The target was a DUF4143 domain-containing protein from Actinomycetes, possibly a single domain of it.

Target sequence: MDVILENRQRQVVAIEVKAASTVRSDDFTGLRRVADRLGDDLIAGIVLYTGTSTLPFGDRMRAVPVSALWQL

Starting nanobody, numbered sequentially along the chain: QVQLVESGGGVVQPGRSLRLSCAASGSTSFIIVMGWYRQAPGKQRELVASIFSPAGITNYADSVKGRFTISRDNSKNTMYLQMNSLKPEDTAVYYCYARKLLISLETLTYGENYWGQGTQVTVSS

Computed backbone of the complex, before any changes:
Amino acid sequence: MDVILENRQRQVVAIEVKAASTVRSDDFTGLRRVADRLGDDLIAGIVLYTGTSTLPFGDRMRAVPVSALWQL
Amino acid sequence: QVQLVESGGGVVQPGRSLRLSCAASGSTSFIIVMGWYRQAPGKQRELVASIFSPAGITNYADSVKGRFTISRDNSKNTMYLQMNSLKPEDTAVYYCYARKLLISLETLTYGENYWGQGTQVTVSS
């Protein structure tokens, strides 16, 4: 788990960083464990990767291109 | 919501260094990216450097790679731009920028964007 963001209302975003252009469901295993522990407090689990598309991986889970961080 | 305050601009000779600072205050939860844009007279605003600080991922314009270094002190919500080997072409107003994370349940949407007022950097003999 590379990044945890939490606000005062205990809403949490969890982020993993993967140095690869492909993502598989098992890349989300750690994020899904966080979702199981936090329940609705986890509002998103994200894998940042070097691919080109934002891809869904189930409830609240997504792969997001690292390039999206820089888009205005 | 989020206030950004820049400092460190000034007038310097070519080849010298400056360090810009940007302090973020207010509702700073979920700020995931900070960075610098610049605008020279008669030119469009351009990216200089950005950082996703929790993971240390950085992005630099080609014209500044190897000369400029962006960093963030998470304990102070302050970002720095170390500008070495300054050239007259670096003359511009430098704007601090921050992106706050915003996630929609229907789509993944990143963030409101916040801008500082700008600080002038002038590189001349």

Every structure and effect on binding described here was computed, not measured.

## Design 1

With F52R and L101F, the nanobody ranked far worse than the starting design, the first incumbent. F52 in CDR2 had rested against the target's V3, I15, L48, L69 and W70, while L101 in CDR3 had touched the target's V13. The variant could not be placed reliably, so its contacts were unknown. A charged arginine seemed a poor match for that hydrophobic patch, although the bulkier residue at 101 may also have mattered.

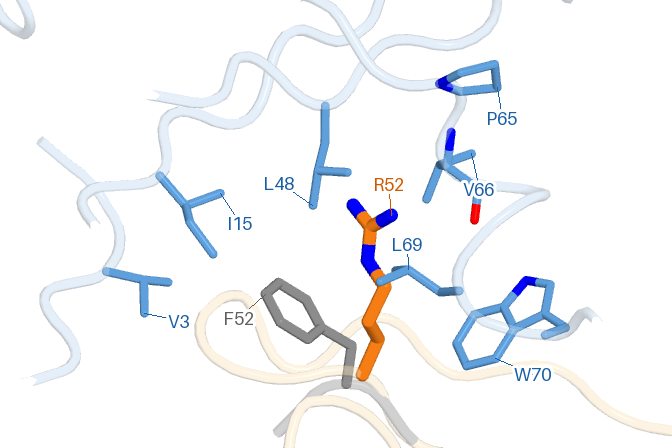
F52R overlaid on the earlier pose, with the old side chain gray, the new one orange and target residues, including I15, L48, L69 and W70, blue. In every panel, a dashed line is a polar contact in that particular model; the text goes by what most predictions agree on, which may be fewer bonds.

## Design 2

T107P and N113D, both in CDR3, were predicted to bind worse than the incumbent. The backbone of T107 had hydrogen-bonded to the target's R62, and N113 had only grazed the target's C-terminal L72. No dependable pose emerged. Proline restricts the backbone and may have distorted the loop, but the added negative charge could not be ruled out.

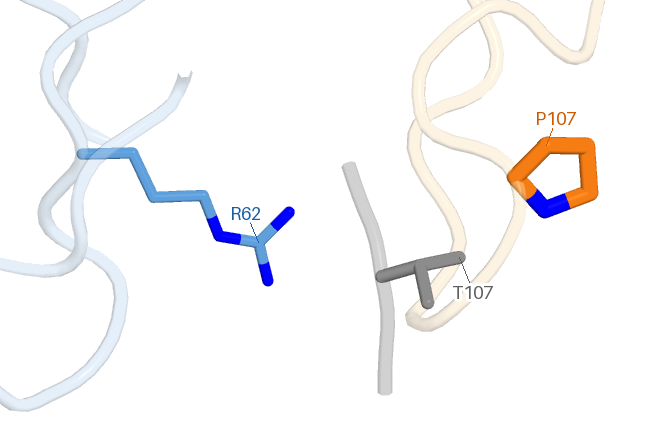
T107P overlaid on the earlier pose beside the target's R62.

## Design 3

After R99L and L108D in CDR3, the modelled interface deteriorated sharply. R99 had hydrogen-bonded to the target backbone at A68, L69 and Q71, and L108 had leaned on the target's T54. Leucine's side chain cannot form such bonds, and aspartate put a charge where a nonpolar group had been. With the pose uncertain, the two effects could not be separated.

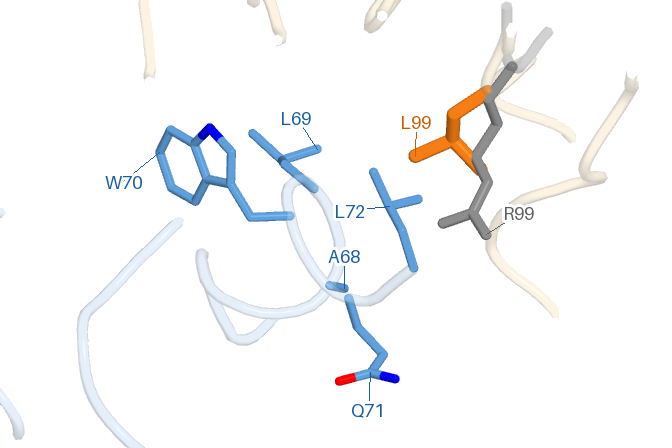
R99L beside target residues A68 to L72.

## Design 4

The pair N59T and L108Y ranked far below the incumbent and gave no trustworthy pose. N59 in CDR2 had lain against the target's W70, and L108 against its T54. Tyrosine may have been too large or polar for the space at 108, though the branched threonine could also have disturbed packing around the tryptophan.

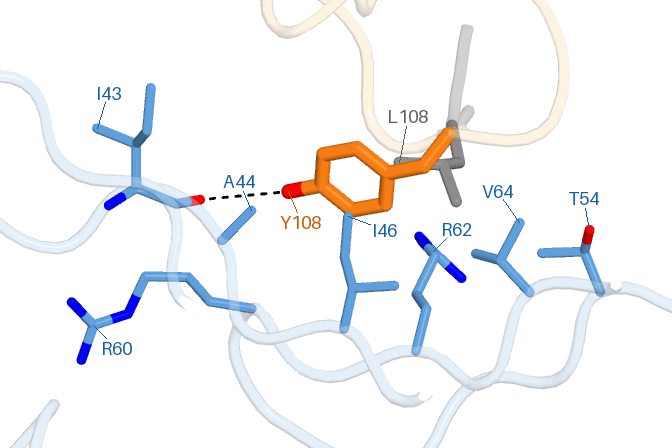
L108Y with nearby target residues, including I46, T54, R62 and V64.

## Design 5

Combining A55G with N113S was predicted to make binding much worse, and the pose became uncertain. Both residues had been peripheral, with A55 in CDR2 brushing the target's V3 and V17, and N113 its L72. Such light contacts did not explain the size of the loss, though glycine may have loosened CDR2.

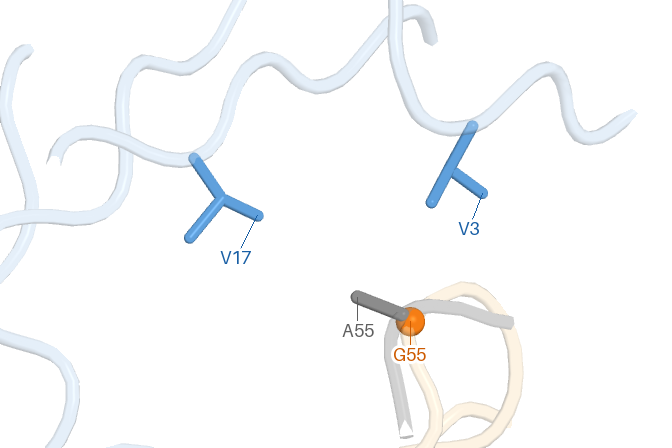
A55G overlaid on the earlier pose near the target's V3 and V17.

## Design 6

P54V with N113T also ranked far worse. P54 in CDR2 had sat against the target's V3, whereas N113 had hardly reached the target. The variant had no reliable placement. Since valine is also nonpolar, any harm at 54 may have come from losing proline's hold on loop shape, but neither replacement was tested alone.

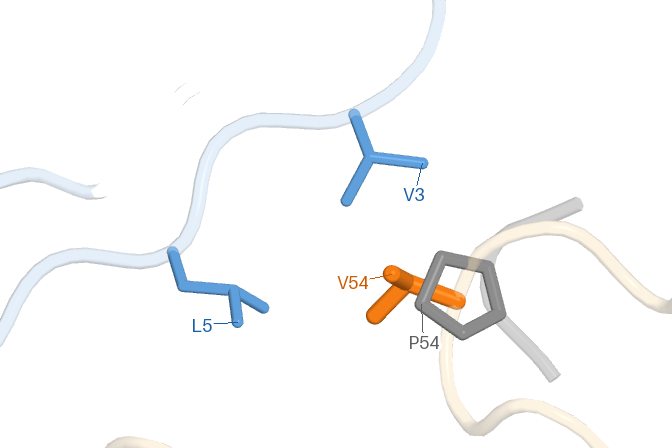
P54V near the target's V3 and L5.

## Design 7

The modelled interface deteriorated greatly with V33H and L108E, leaving no credible pose. V33 in CDR1 had nestled against L69 and W70 of the target's helix, where histidine would be both larger and more polar. Glutamate replaced the leucine that had met the target's T54. Aspartate, tyrosine and glutamate at 108 had now all accompanied large losses, suggesting a preference for an aliphatic side chain, although each came with another replacement.

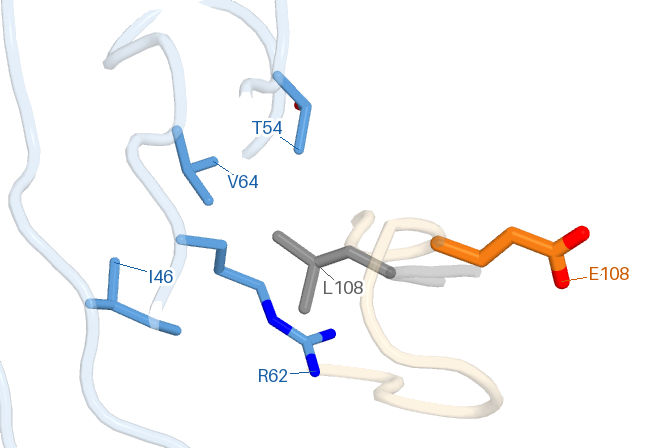
L108E near the target's I46, T54, R62 and V64.

## Design 8

A nanobody carrying F52D and Y97D was predicted to bind far worse. F52 had covered the hydrophobic patch around the target's L48, L69 and W70, and Y97 in CDR3 had contacted the target's L72. Both rings gave way to short, charged side chains that are costly to bury, and no convincing pose remained. As in design 1, charge at 52 was a plausible cause, but not an isolated one.

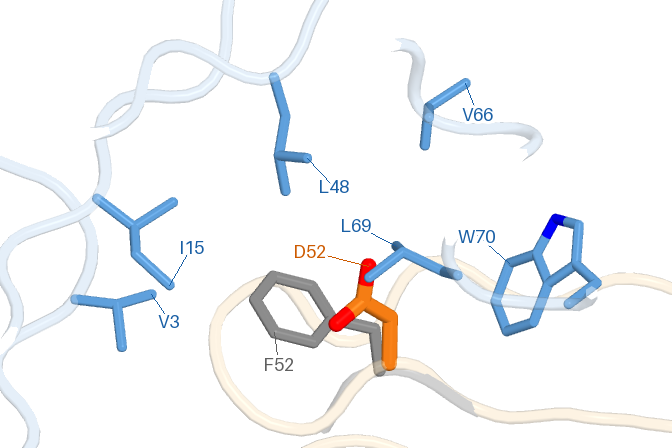
F52D overlaid on the earlier pose among the target's V3, I15, L48, L69 and W70.

## Design 9

F30Y and T107I left the ranking about unchanged. In CDR1, F30 had lain along the target's strand at L5, E6 and N7. Tyrosine lost L5 but kept the others and hydrogen-bonded to the backbone of E6. Residue 107 traded its backbone bond to the target's R62 for contact with I46, and the binder's I103 picked up the target's I43. Gains and losses apparently balanced, and the incumbent stayed.

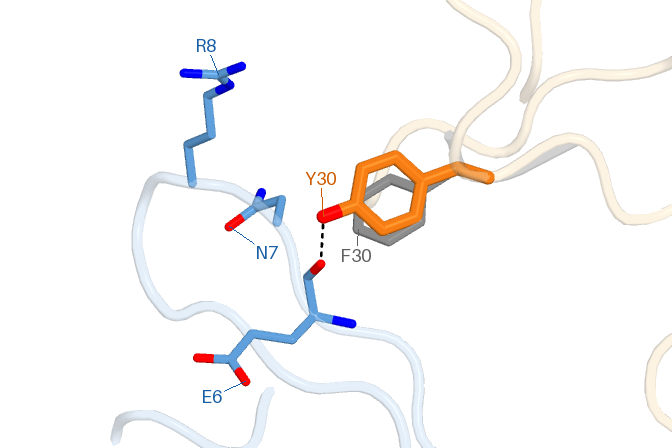
F30Y beside the target's E6, N7 and R8, with the old binder overlaid on the new pose.

## Design 10

With I51S and R99K, predicted binding was much the same, and the incumbent was again retained. Residue 51 in CDR2 only skimmed the target's W70, before and after. Lysine at 99 kept the bond to the target's Q71 backbone but lost those to A68 and L69, while the binder's I103 again reached the target's I43. Arginine's full hydrogen-bond network therefore appeared dispensable.

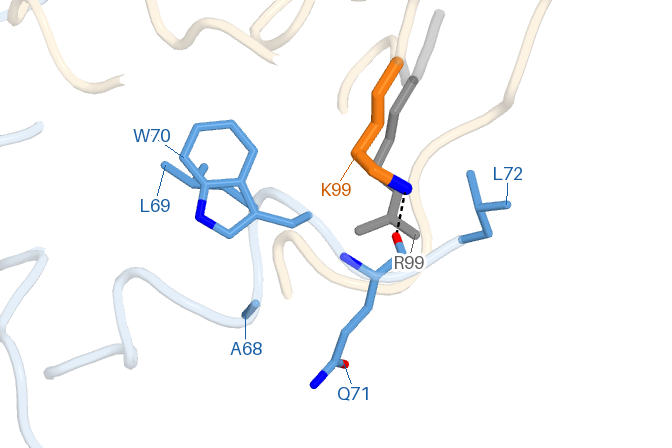
R99K beside target residues A68 to L72.

## Design 11

Pairing F30Y with S50Y made the modelled interface deteriorate severely, and the pose was unreliable. F30 had contacted the target's L5, E6 and N7, and the small S50 in CDR2 had sat against its W70. Because F30Y had been tolerated in design 9, suspicion fell on S50Y, whose ring probably lacked room beside the tryptophan.

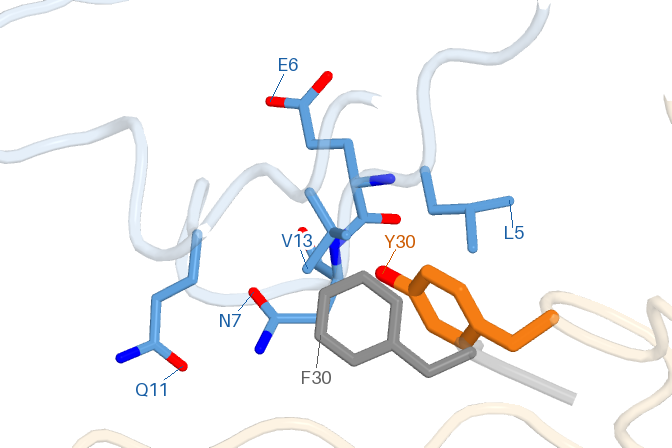
F30Y near the target's L5, E6, N7, Q11 and V13.

## Design 12

S29G together with R99F ranked far worse than the incumbent. S29 in CDR1 had touched the target's N7, and R99 had bonded to the target backbone at A68, L69 and Q71. The replacements removed both polar side chains and may have made CDR1 more flexible. Without a dependable pose, the contacts could not show which change mattered.

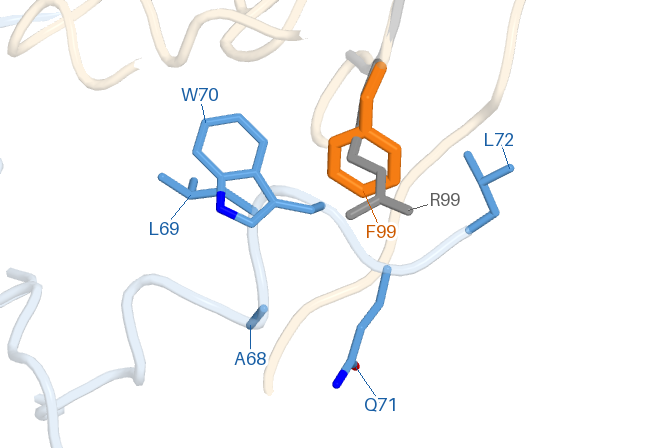
R99F overlaid on the earlier pose beside target residues A68 to L72.

## Design 13

L105F and Y110E, both in CDR3, were predicted to bind better, and this design became the incumbent. Residue 105 gave up a backbone hydrogen bond to the target's R62 and, as phenylalanine, met the target's V13. Y110 had rested on the target's V64, whereas glutamate made no lasting contact. The exchange suggested a rearranged loop, with the new ring covering a nonpolar spot on the strand, but neither replacement could be credited alone.

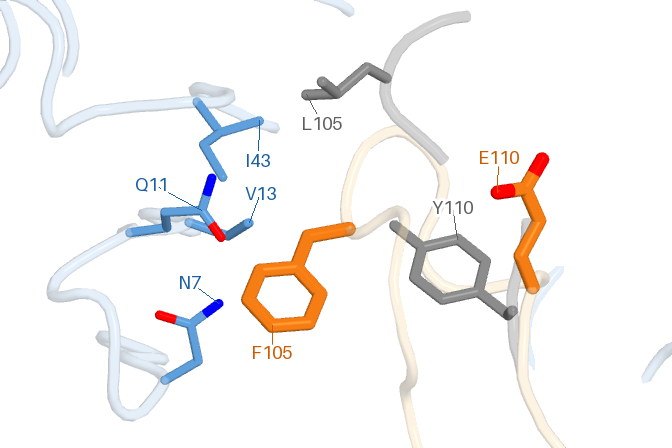
L105F and Y110E with the target's N7, Q11, V13 and I43, the old binder overlaid on the new pose.

## Design 14

Adding R99F and N113M improved the modelled interface, and both were carried into the next incumbent. Phenylalanine at 99 exchanged hydrogen bonds to the target's L69 and Q71 backbone for nonpolar contact with L72. Methionine at 113 had no steady partner, where asparagine had grazed that same leucine.

The binder's V33 and T109 also gained contact with the target's L72, while its Y97 and framework residues Y37 and W115 lost it. The binder's E106 formed a salt bridge with the target's R62. The benefit may have come from this wider repacking. R99F had been part of a large loss in design 12, so its effect seemed to depend on the accompanying replacements.

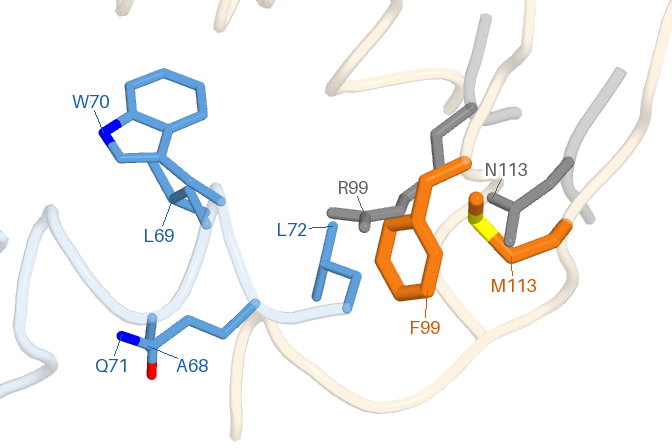
R99F and N113M with target residues A68 to L72.

## Design 15

The design with F30I and S104G ranked better still and took over as incumbent. Isoleucine at 30 kept the target's N7 but released L5 and E6, and the binder's I32 took up the contact with L5. In CDR3, S104 had made no persistent contact, and glycine only brushed the target's I43. A smaller side chain at 30 and a more flexible backbone at 104 may have let the loops settle against the target's strands, though their contributions were not separated.

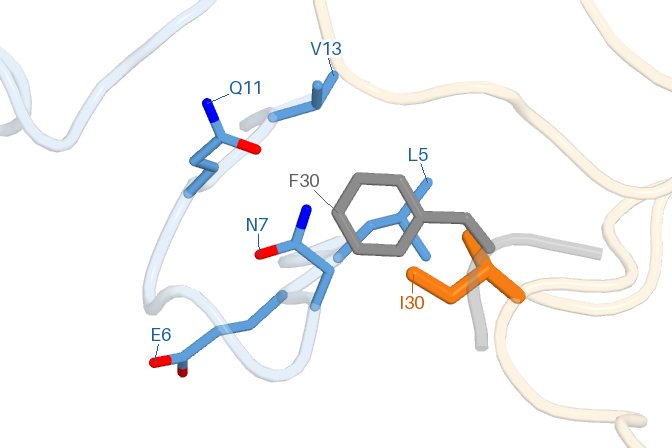
F30I near the target's L5, E6, N7, Q11 and V13.

## Design 16

I51T and T58A in CDR2 were predicted to bind far worse than the incumbent, with no reliable pose. Both original residues had only skirted the target's W70, so direct contacts did not account for the loss. Serine at 51 had been tolerated in design 10, which pointed tentatively to T58A or to the combination, perhaps through the shape of CDR2.

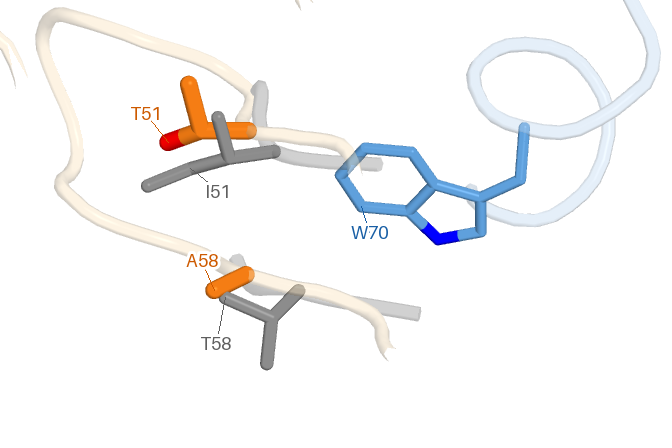
I51T and T58A near the target's W70.

## Design 17

With I103A and the reversion M113N, the modelled interface deteriorated, and the incumbent stood. I103 in CDR3 had by then been lodged among the target's L5, E6, N7, Q11, V13 and I43, and alanine held none of them steadily. M113 had come to rest on the target's L72, which asparagine scarcely reached. The binder's Y97 gained a bond to the L72 backbone and its F105 regained contact with the target's V13, but these apparently did not compensate. Lost nonpolar packing, particularly at 103, was the likeliest explanation.

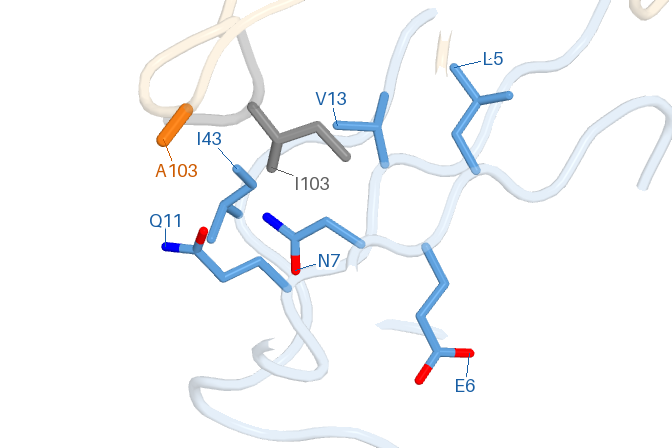
I103A among the target's L5, E6, N7, Q11, V13 and I43.

## The resulting nanobody

Design 15 was the best overall, carrying F30I, R99F, S104G, L105F, Y110E and N113M. It ranked far better than the start, and its interface was predicted with confidence.

Final sequence: QVQLVESGGGVVQPGRSLRLSCAASGSTSIIIVMGWYRQAPGKQRELVASIFSPAGITNYADSVKGRFTISRDNSKNTMYLQMNSLKPEDTAVYYCYAFKLLIGFETLTEGEMYWGQGTQVTVSS

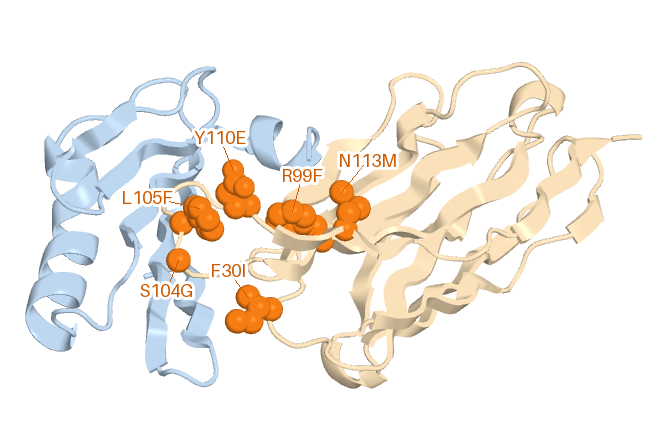
The final complex, with the target pale blue, the binder pale orange and side chains that differ from the start as orange spheres.

## What the target wanted

The predictions favored broad nonpolar coverage. Around the target's L48, L69 and W70, that meant an aromatic F52, flanked by compact V33 and S50, with I57 and N59 also against the tryptophan. The target's terminal L72 suited hydrophobic partners such as F99 and M113, once CDR3 carried F105 and E110.

Along the target's strands, the models favored aliphatic side chains: I30 at N7, I32 at L5, I103 between L5, V13 and I43, and L108 against I15, I46 and L69. P54 covered the target's V3, and the acidic E106 paired with its R62.

Because replacements came in pairs, the cautions remained inferences. The predictions argued against charge at binder positions 52 and 108, bulky rings at 33, 50 and 108, and truncating I103. They also favored leaving P54, A55 and T58 alone, since even conservative changes in CDR2 accompanied large losses.